The target was protein FliT from Anaerobranca. Its binding site lay mainly on two helical stretches, one near the N-terminus and one midway along the chain, which combined hydrophobic and charged side chains.

Target sequence: MNLIEQYQKIYHTYLEQQQALEQEDWEKLEEILNKRDSLMKDLEGKTVPEESQGEIKEILQKTLELHTQLQTEMEERLKESKQKRGEINKGKKLYQAYNQNPNHSLFLDRKK

Starting binder, a 112-residue nanobody: EVQLVESGGGLVQAGGSLRLSCVASGITISDNGFAWYRQPPGNERDWVATIFRDTTMYADSVKGRFTVSRDNAKNTLYLQMNSLEPEDTATYYCWDIYNDIWGQGTLVTVSS

Predicted structure:
């Protein structure tokens, strides 16, 4: 799988996250975050070739926009959730992991 | 079984236009992310465009000339290619990012 395809898969996990969040499916959200972590781990140590930097930069910009949007939406849904207490606590754990995950550092490395 | 079938390729003169189609079966395209890739003769696959939900992205080499879209009623993705150049000669593939399924491709040849 080439590098641009790997970034496209990562970007798609944010679409999956958005759908899971709209449904308040916290178990599916956990699966998506684990999938994303695995995809990001596959990127470690890889250098973006100069000829691909433009395309990857654009993918990362769109990914960062969606990441920020979803961070806000997760926080809002946790505050307004009418679900059982156990489901709310799982959402809080996932939100905390999301904010502290190395995935955040990927965006900083690609903001050229 | 999920399948993607591309069509609409052919021989066209430089400056011309083509519209490629990618018909999906076994899935509903409305919720998934999809991409167009191309493989020039003797080269690796290059990213062309991506569509998911309301967002589209394009490689720098095709911006302003190509437009990706979908028709949910026909379960079909499109790539409108305008102002074609000989460098656009390639086999074009569609990719269902979520399912990791590729079509068989359709050949586009742009002559001088």
């Amino acid at each position: 799988m080439n590098l641009i395809e790997q970034y496209q898969k990562i970007y798609h996990t944010y679409l999956e996250q958005q759908q899971a969040l709209e449904q308040e499916d916290w178990e599916k959200l956990e699966e998506i975050l684990n999938k994303r972590d695995s995809l990001m781990k596959d990127l470690e140590g890889k250098t973006v070739p100069e000829e691909s930097q433009g395309e990857i930069k654009e993918i990362l910009q769109k990914t960062l926009e969606l990441h920020t949007q979803l961070q806000t939406e997760m926080e809002e849904r946790l505050k307004e959730s009418k679900q059982k207490r156990g489901e709310i606590n799982k959402g809080k754990k996932l939100y905390q992991a999301y904010n502290q995950n190395p995935n955040h550092s990927l965006f900083l490395d690609r903001k050229k | 079984e999920v399948q993607l079938v591309e069509s609409g390729g052919g021989l066209v003169q430089a400056g011309g236009s083509l519209r490629l189609s990618c018909v999906a079966s076994g899935i509903t395209i409305s919720d998934n992310g999809f991409a167009w890739y191309r493989q020039p003769p003797g080269n690796e696959r290059d990213w062309v465009a991506t569509i998911f939900r309301d967002t589209t992205m394009y490689a720098d080499s095709v911006k302003g000339r190509f437009t990706v879209s979908r028709d949910n009623a026909k379960n079909t993705l499109y790539l409108q290619m305008n102002s074609l150049e000989p460098e656009d000669t390639a086999t074009y593939y569609c990719w269902d990012i979520y399912n990791d399924i590729w079509g068989q491709g359709t050949l586009v040849t742009v002559s001088s």

Residues were numbered sequentially along each chain, not by an antibody scheme. All structures and effects on binding came from computational prediction, not laboratory measurement. Each design was made from, and compared with, the best one so far, called the parent sequence.

The first design, F52Y+Y98D, changed F52 in CDR2, which rested on target L15, and Y98 in CDR3, which lay against target H12 and E16. The variant was predicted to bind less tightly than the parent sequence. It could not be placed reliably on the target, though aspartate near target E16 may have been repelled.

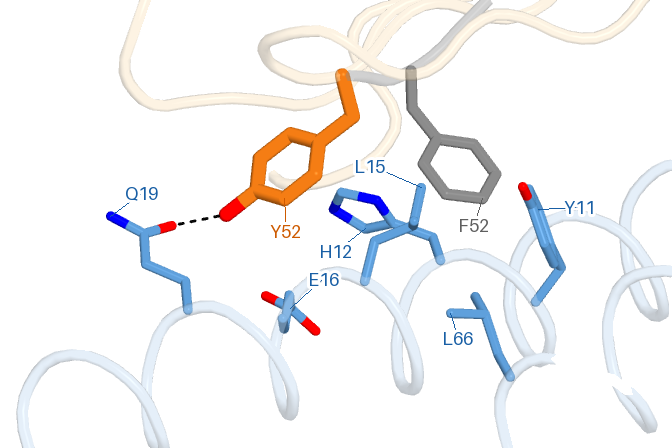
F52Y near target Y11, H12 and L15, with the old side chain gray, the new one orange and target residues blue. Each close-up shows one of several predicted models, with close polar atoms joined by dashes; the text counts only contacts that most of the models share.

R53Y+A59L replaced two CDR2 residues: R53, which formed a salt bridge with target E22, and A59, which grazed target E55. In the model, the pair made the binder less sticky toward the target. No dependable pose emerged to show which mutation was responsible.

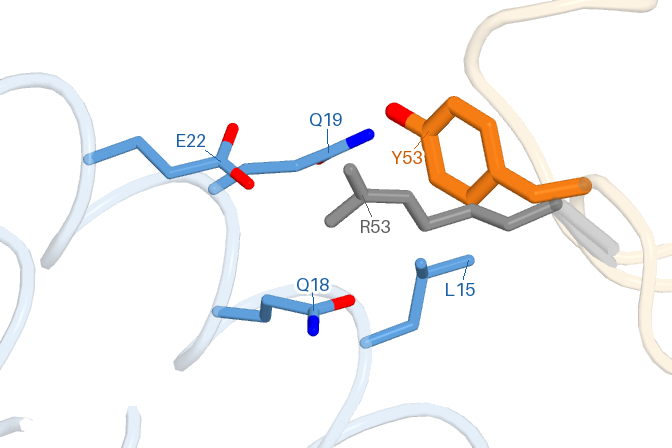
R53Y, overlaid on the parent pose, near target Q19 and E22.

T50L+Y98L put leucine in place of CDR2 T50, which hydrogen-bonded to target Q8, and of the tyrosine beside target H12 and E16. This design was predicted to bind more loosely. Its contacts were uncertain, but leucine's inability to hydrogen-bond through its side chain offered a plausible reason at position 50.

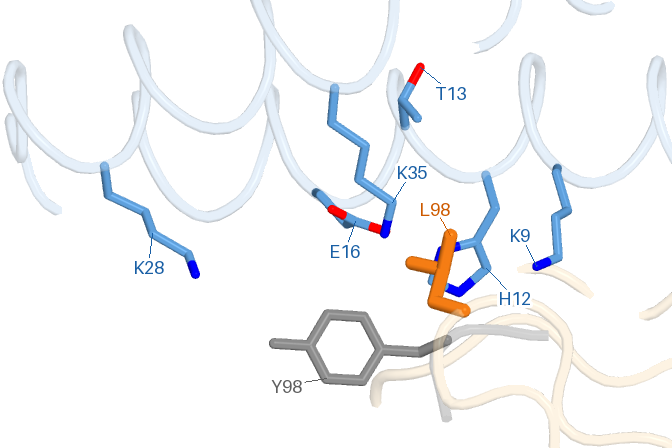
Y98L, overlaid on the parent pose, near target H12 and E16.

W95K+I97A altered CDR3, where W95 lay against target E5 and K9, and I97 against target K9 and H12. The variant was computed to be a weaker binder than the parent sequence. Its placement was unclear; lost hydrophobic surface and a positive charge near target K9 could both have contributed.

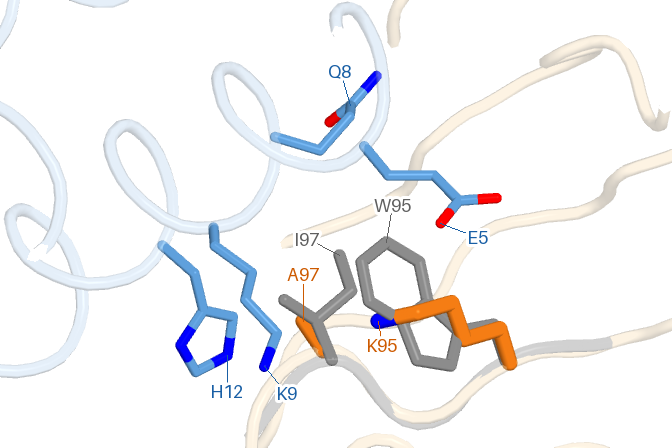
W95K+I97A, overlaid on the parent pose, near target E5, K9 and H12.

A59H+Y98Q enlarged the alanine next to target E55 and removed the ring beside target H12 and E16. Modeling suggested that the binder lost affinity. The new side chains could not be located with confidence, leaving the loss unexplained.

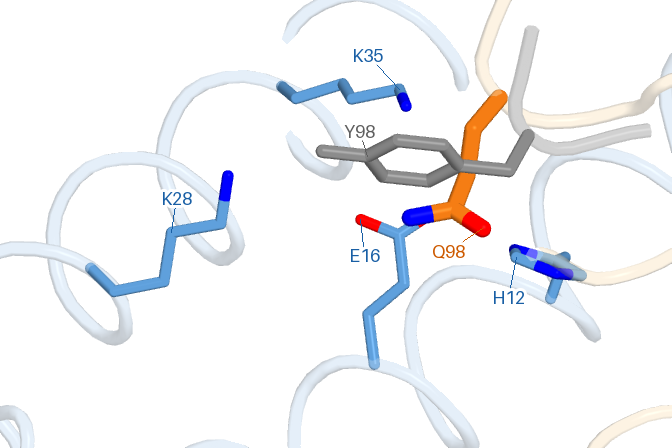
Y98Q near target H12 and E16.

R53S+Y98S substituted serine for both the arginine paired with target E22 and the tyrosine against target H12 and E16. The variant was predicted to bind less tightly, so the starting nanobody remained the parent sequence. No reliable contacts were available to separate the two effects.

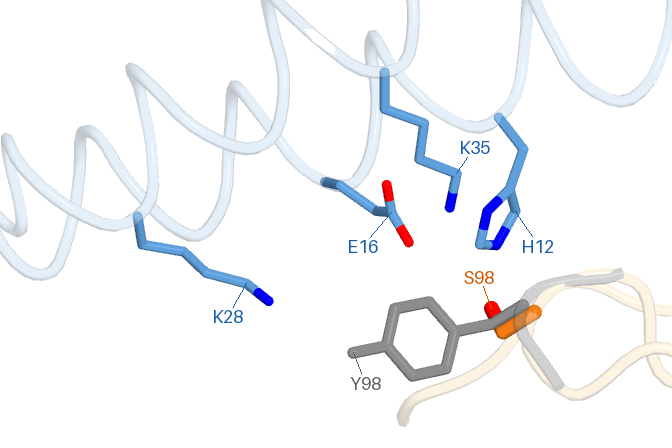
Y98S near target H12 and E16.

F34L+R53G changed F34 in CDR1, which had no steady target contact, and removed the arginine bridging to target E22. The pair made the binder stickier in the model and was carried forward. Neither new residue touched the target consistently, but binder Y37 gained a hydrogen bond to target Q8, binder R45 a salt bridge with target E5, and binder F52 contact with target H12. Binder D60 also no longer sat near the like-charged target E58. The binder may have settled into a better fit, although neither mutation could be credited alone.

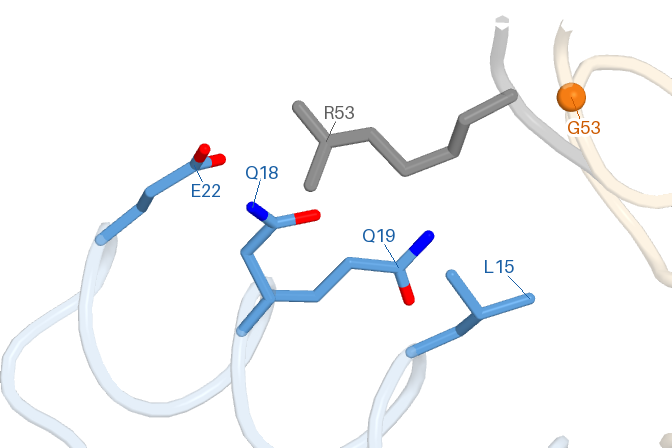
R53G near target Q19 and E22.

M57L+Y98D changed CDR2 M57, then resting on target I59, and the tyrosine beside target H12 and E16. Predicted binding was far looser than for the new parent sequence. The pose was unresolved, but branched leucine may have fitted less well than flexible methionine, and aspartate may have been repelled by target E16.

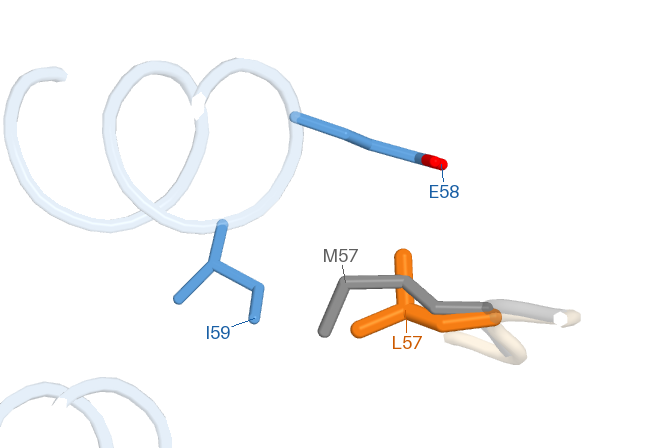
M57L, overlaid on the parent pose, near target E58 and I59.

N32A+G33Y+I97P+Y98V changed the residues around target H12. In CDR1, N32 brushed it and G33 made a backbone hydrogen bond to it; in CDR3, I97 and Y98 lay against it. The variant was predicted to be a far weaker binder. It had no trustworthy pose, but crowding by tyrosine or loop distortion by proline were possible causes.

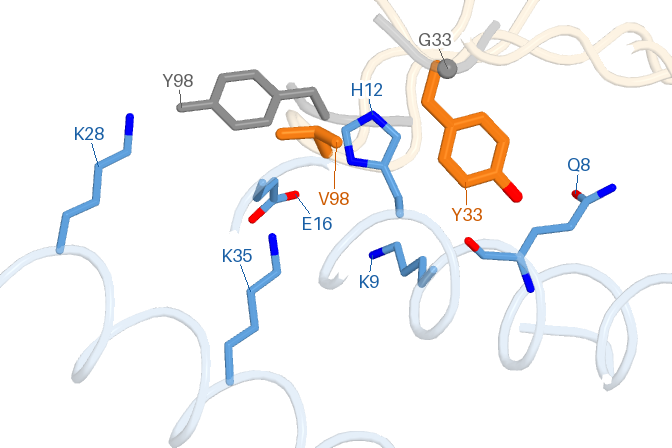
G33Y+Y98V, overlaid on the parent pose, near target H12 and E16.

F52Y+Y98F added a hydroxyl to the ring contacting target Q8, Y11, H12 and L15, and removed one from the ring against target H12 and E16. Modeling suggested a large loss of affinity. No firm contacts emerged to explain why such conservative mutations cost so much.

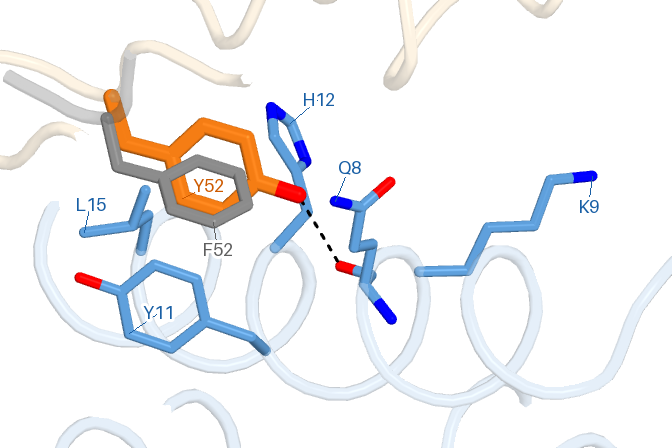
F52Y near target Q8, Y11, H12 and L15.

F52Y+A59G combined the same mutation at position 52 with removal of the methyl group grazing target E55. The variant was predicted to bind far more tightly and became the parent sequence. Binder Y52 lay against target Y11, H12 and L15, while G59 still only brushed target E55. In the framework, W47 gained contact with target I59 and D60 with target E55, although D60 again approached the negative target E58. Glycine may have let the framework settle closer. Since F52Y had also appeared in two losing designs, the result evidently depended on the mutations accompanying it.

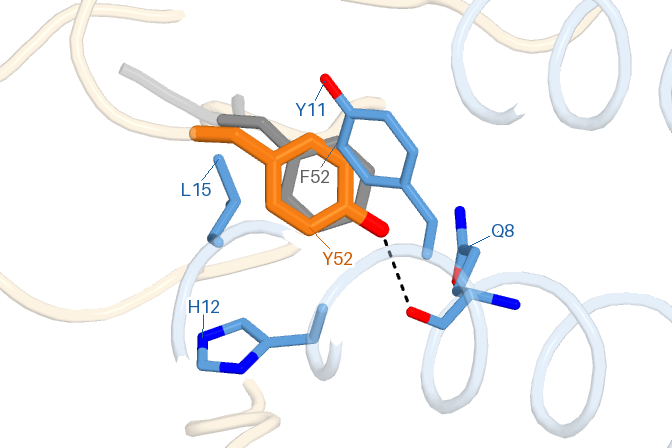
F52Y beside target Q8, Y11, H12 and L15.

M57W+D100F replaced the methionine now contacting target Y11, I59 and K62, and CDR3 D100, which formed a salt bridge with target K9. The pair rendered the modeled binder far less sticky. Its placement was uncertain, but tryptophan may have been too bulky, and phenylalanine could not pair its charge with lysine as aspartate had, being neutral.

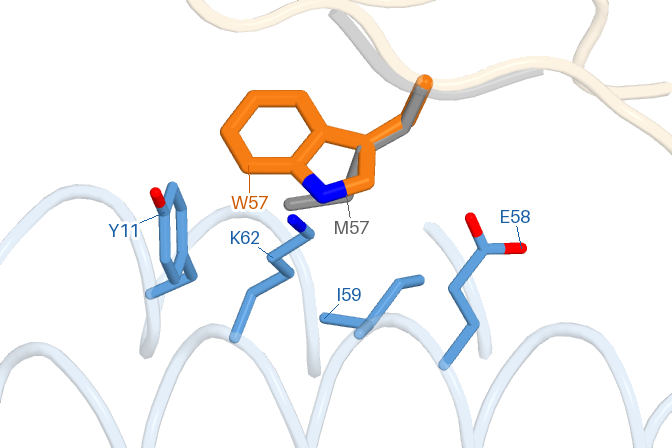
M57W, overlaid on the parent pose, near target Y11, I59 and K62.

I97T+D100Q made the isoleucine against target K9 and H12 smaller and more polar, and neutralized the partner of target K9. This design was expected to bind far more loosely. Without a reliable pose, reduced packing and loss of the salt bridge could only be inferred.

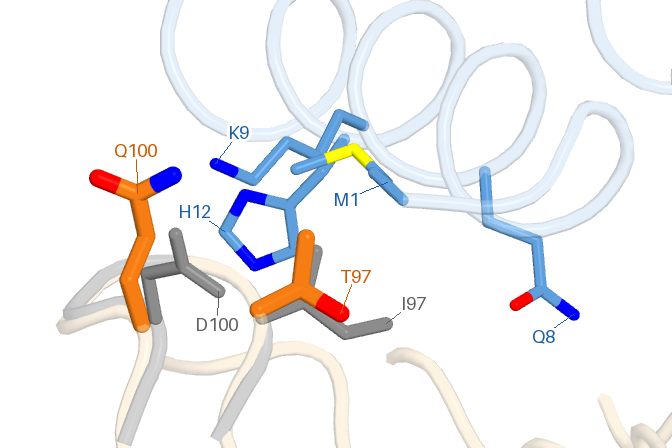
I97T+D100Q, overlaid on the parent pose, near target K9 and H12.

Y98L+D100E removed a tyrosine that touched target H12 and E16 and now hydrogen-bonded to target K28, and lengthened the acid paired with target K9. The variant was computed to be a far weaker binder. Its contacts were unresolved. Because the charge was retained, either side-chain length mattered at position 100, leucine fitted poorly at 98, or perhaps both.

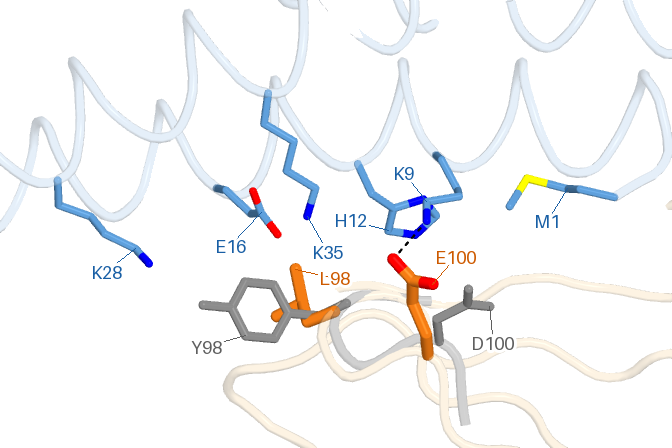
Y98L+D100E near target K9, H12, E16 and K28.

Y52V+D100W replaced the ring against target Y11, H12 and L15 and the aspartate paired with target K9. Modeling suggested a steep drop in affinity. No dependable pose was found, but valine probably covered less of the helix, and tryptophan could not form the salt bridge.

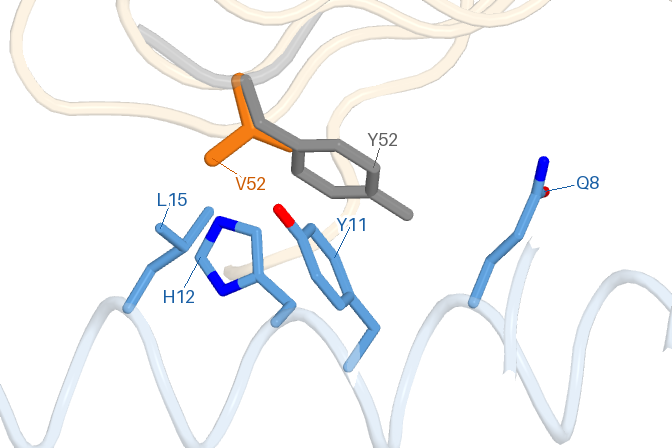
Y52V, overlaid on the parent pose, near target Y11, H12 and L15.

G33S+T55D+Y98G+N99D involved all three CDRs. G33 had made a backbone hydrogen bond to target H12, T55 had grazed target Y11 and K62, Y98 had contacted target H12, E16 and K28, and N99 had lacked a steady partner. The variant was predicted to bind more tightly than the parent sequence and was kept. Binder S33 packed against and hydrogen-bonded to target H12, and D55 formed a salt bridge with target K62. G98 only brushed target H12, and D99 made no lasting contact. Binder M57 traded target Y11 for E58, binder I97 reached target Q8, and binder Y52 left target H12. The new polar contacts may have outweighed the lost tyrosine, though no mutation was tested alone.

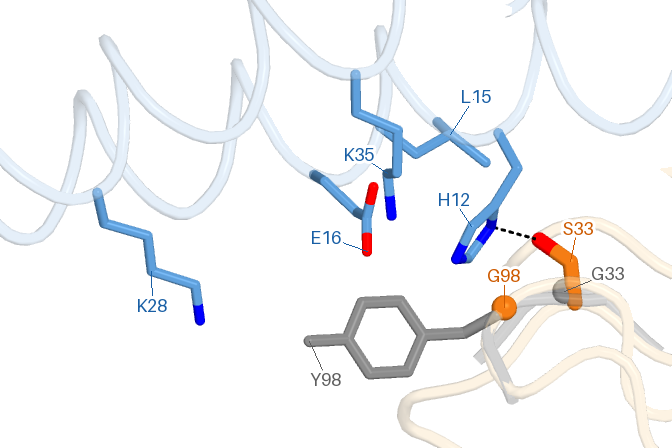
G33S+Y98G near target H12, L15 and E16.

This design was the best overall, with predicted binding far stronger than that of the starting nanobody. It carried G33S+F34L+F52Y+R53G+T55D+A59G+Y98G+N99D.

Final sequence: EVQLVESGGGLVQAGGSLRLSCVASGITISDNSLAWYRQPPGNERDWVATIYGDDTMYGDSVKGRFTVSRDNAKNTLYLQMNSLEPEDTATYYCWDIGDDIWGQGTLVTVSS

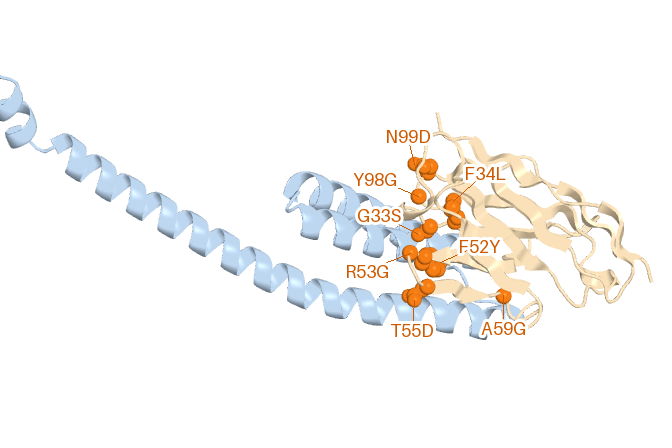
The final complex, with the target pale blue, the binder pale orange and side chains differing from the start as orange spheres.

Overall, the predictions favored aromatic and hydrophobic side chains along the target's N-terminal helix: Y52 on target Y11 and L15, W95 on target E5 and K9, and I97 on target Q8, K9 and H12. Framework Y37, W47 and W102 extended this surface but were never varied. Hydroxyl groups suited the helix's polar residues, with binder Y37 and T50 bonding to target Q8 and binder S33 to target H12. On the other helical stretch, the flexible binder M57 covered target E58, I59 and K62. Complementary charges completed the interface, as binder R45, D55, K63 and D100 paired with target E5, K62, E58 and K9, respectively.

The favored designs had glycine at binder positions 53 and 59, and the best needed neither the salt bridge to target E22 nor a ring at binder position 98. The predictions disfavored designs that replaced T50, M57, W95, I97 or D100, even conservatively, or that placed tyrosine at 33, valine at 52 or a larger residue at 59. Because every design combined mutations, these preferences applied more firmly to the combinations than to any single position.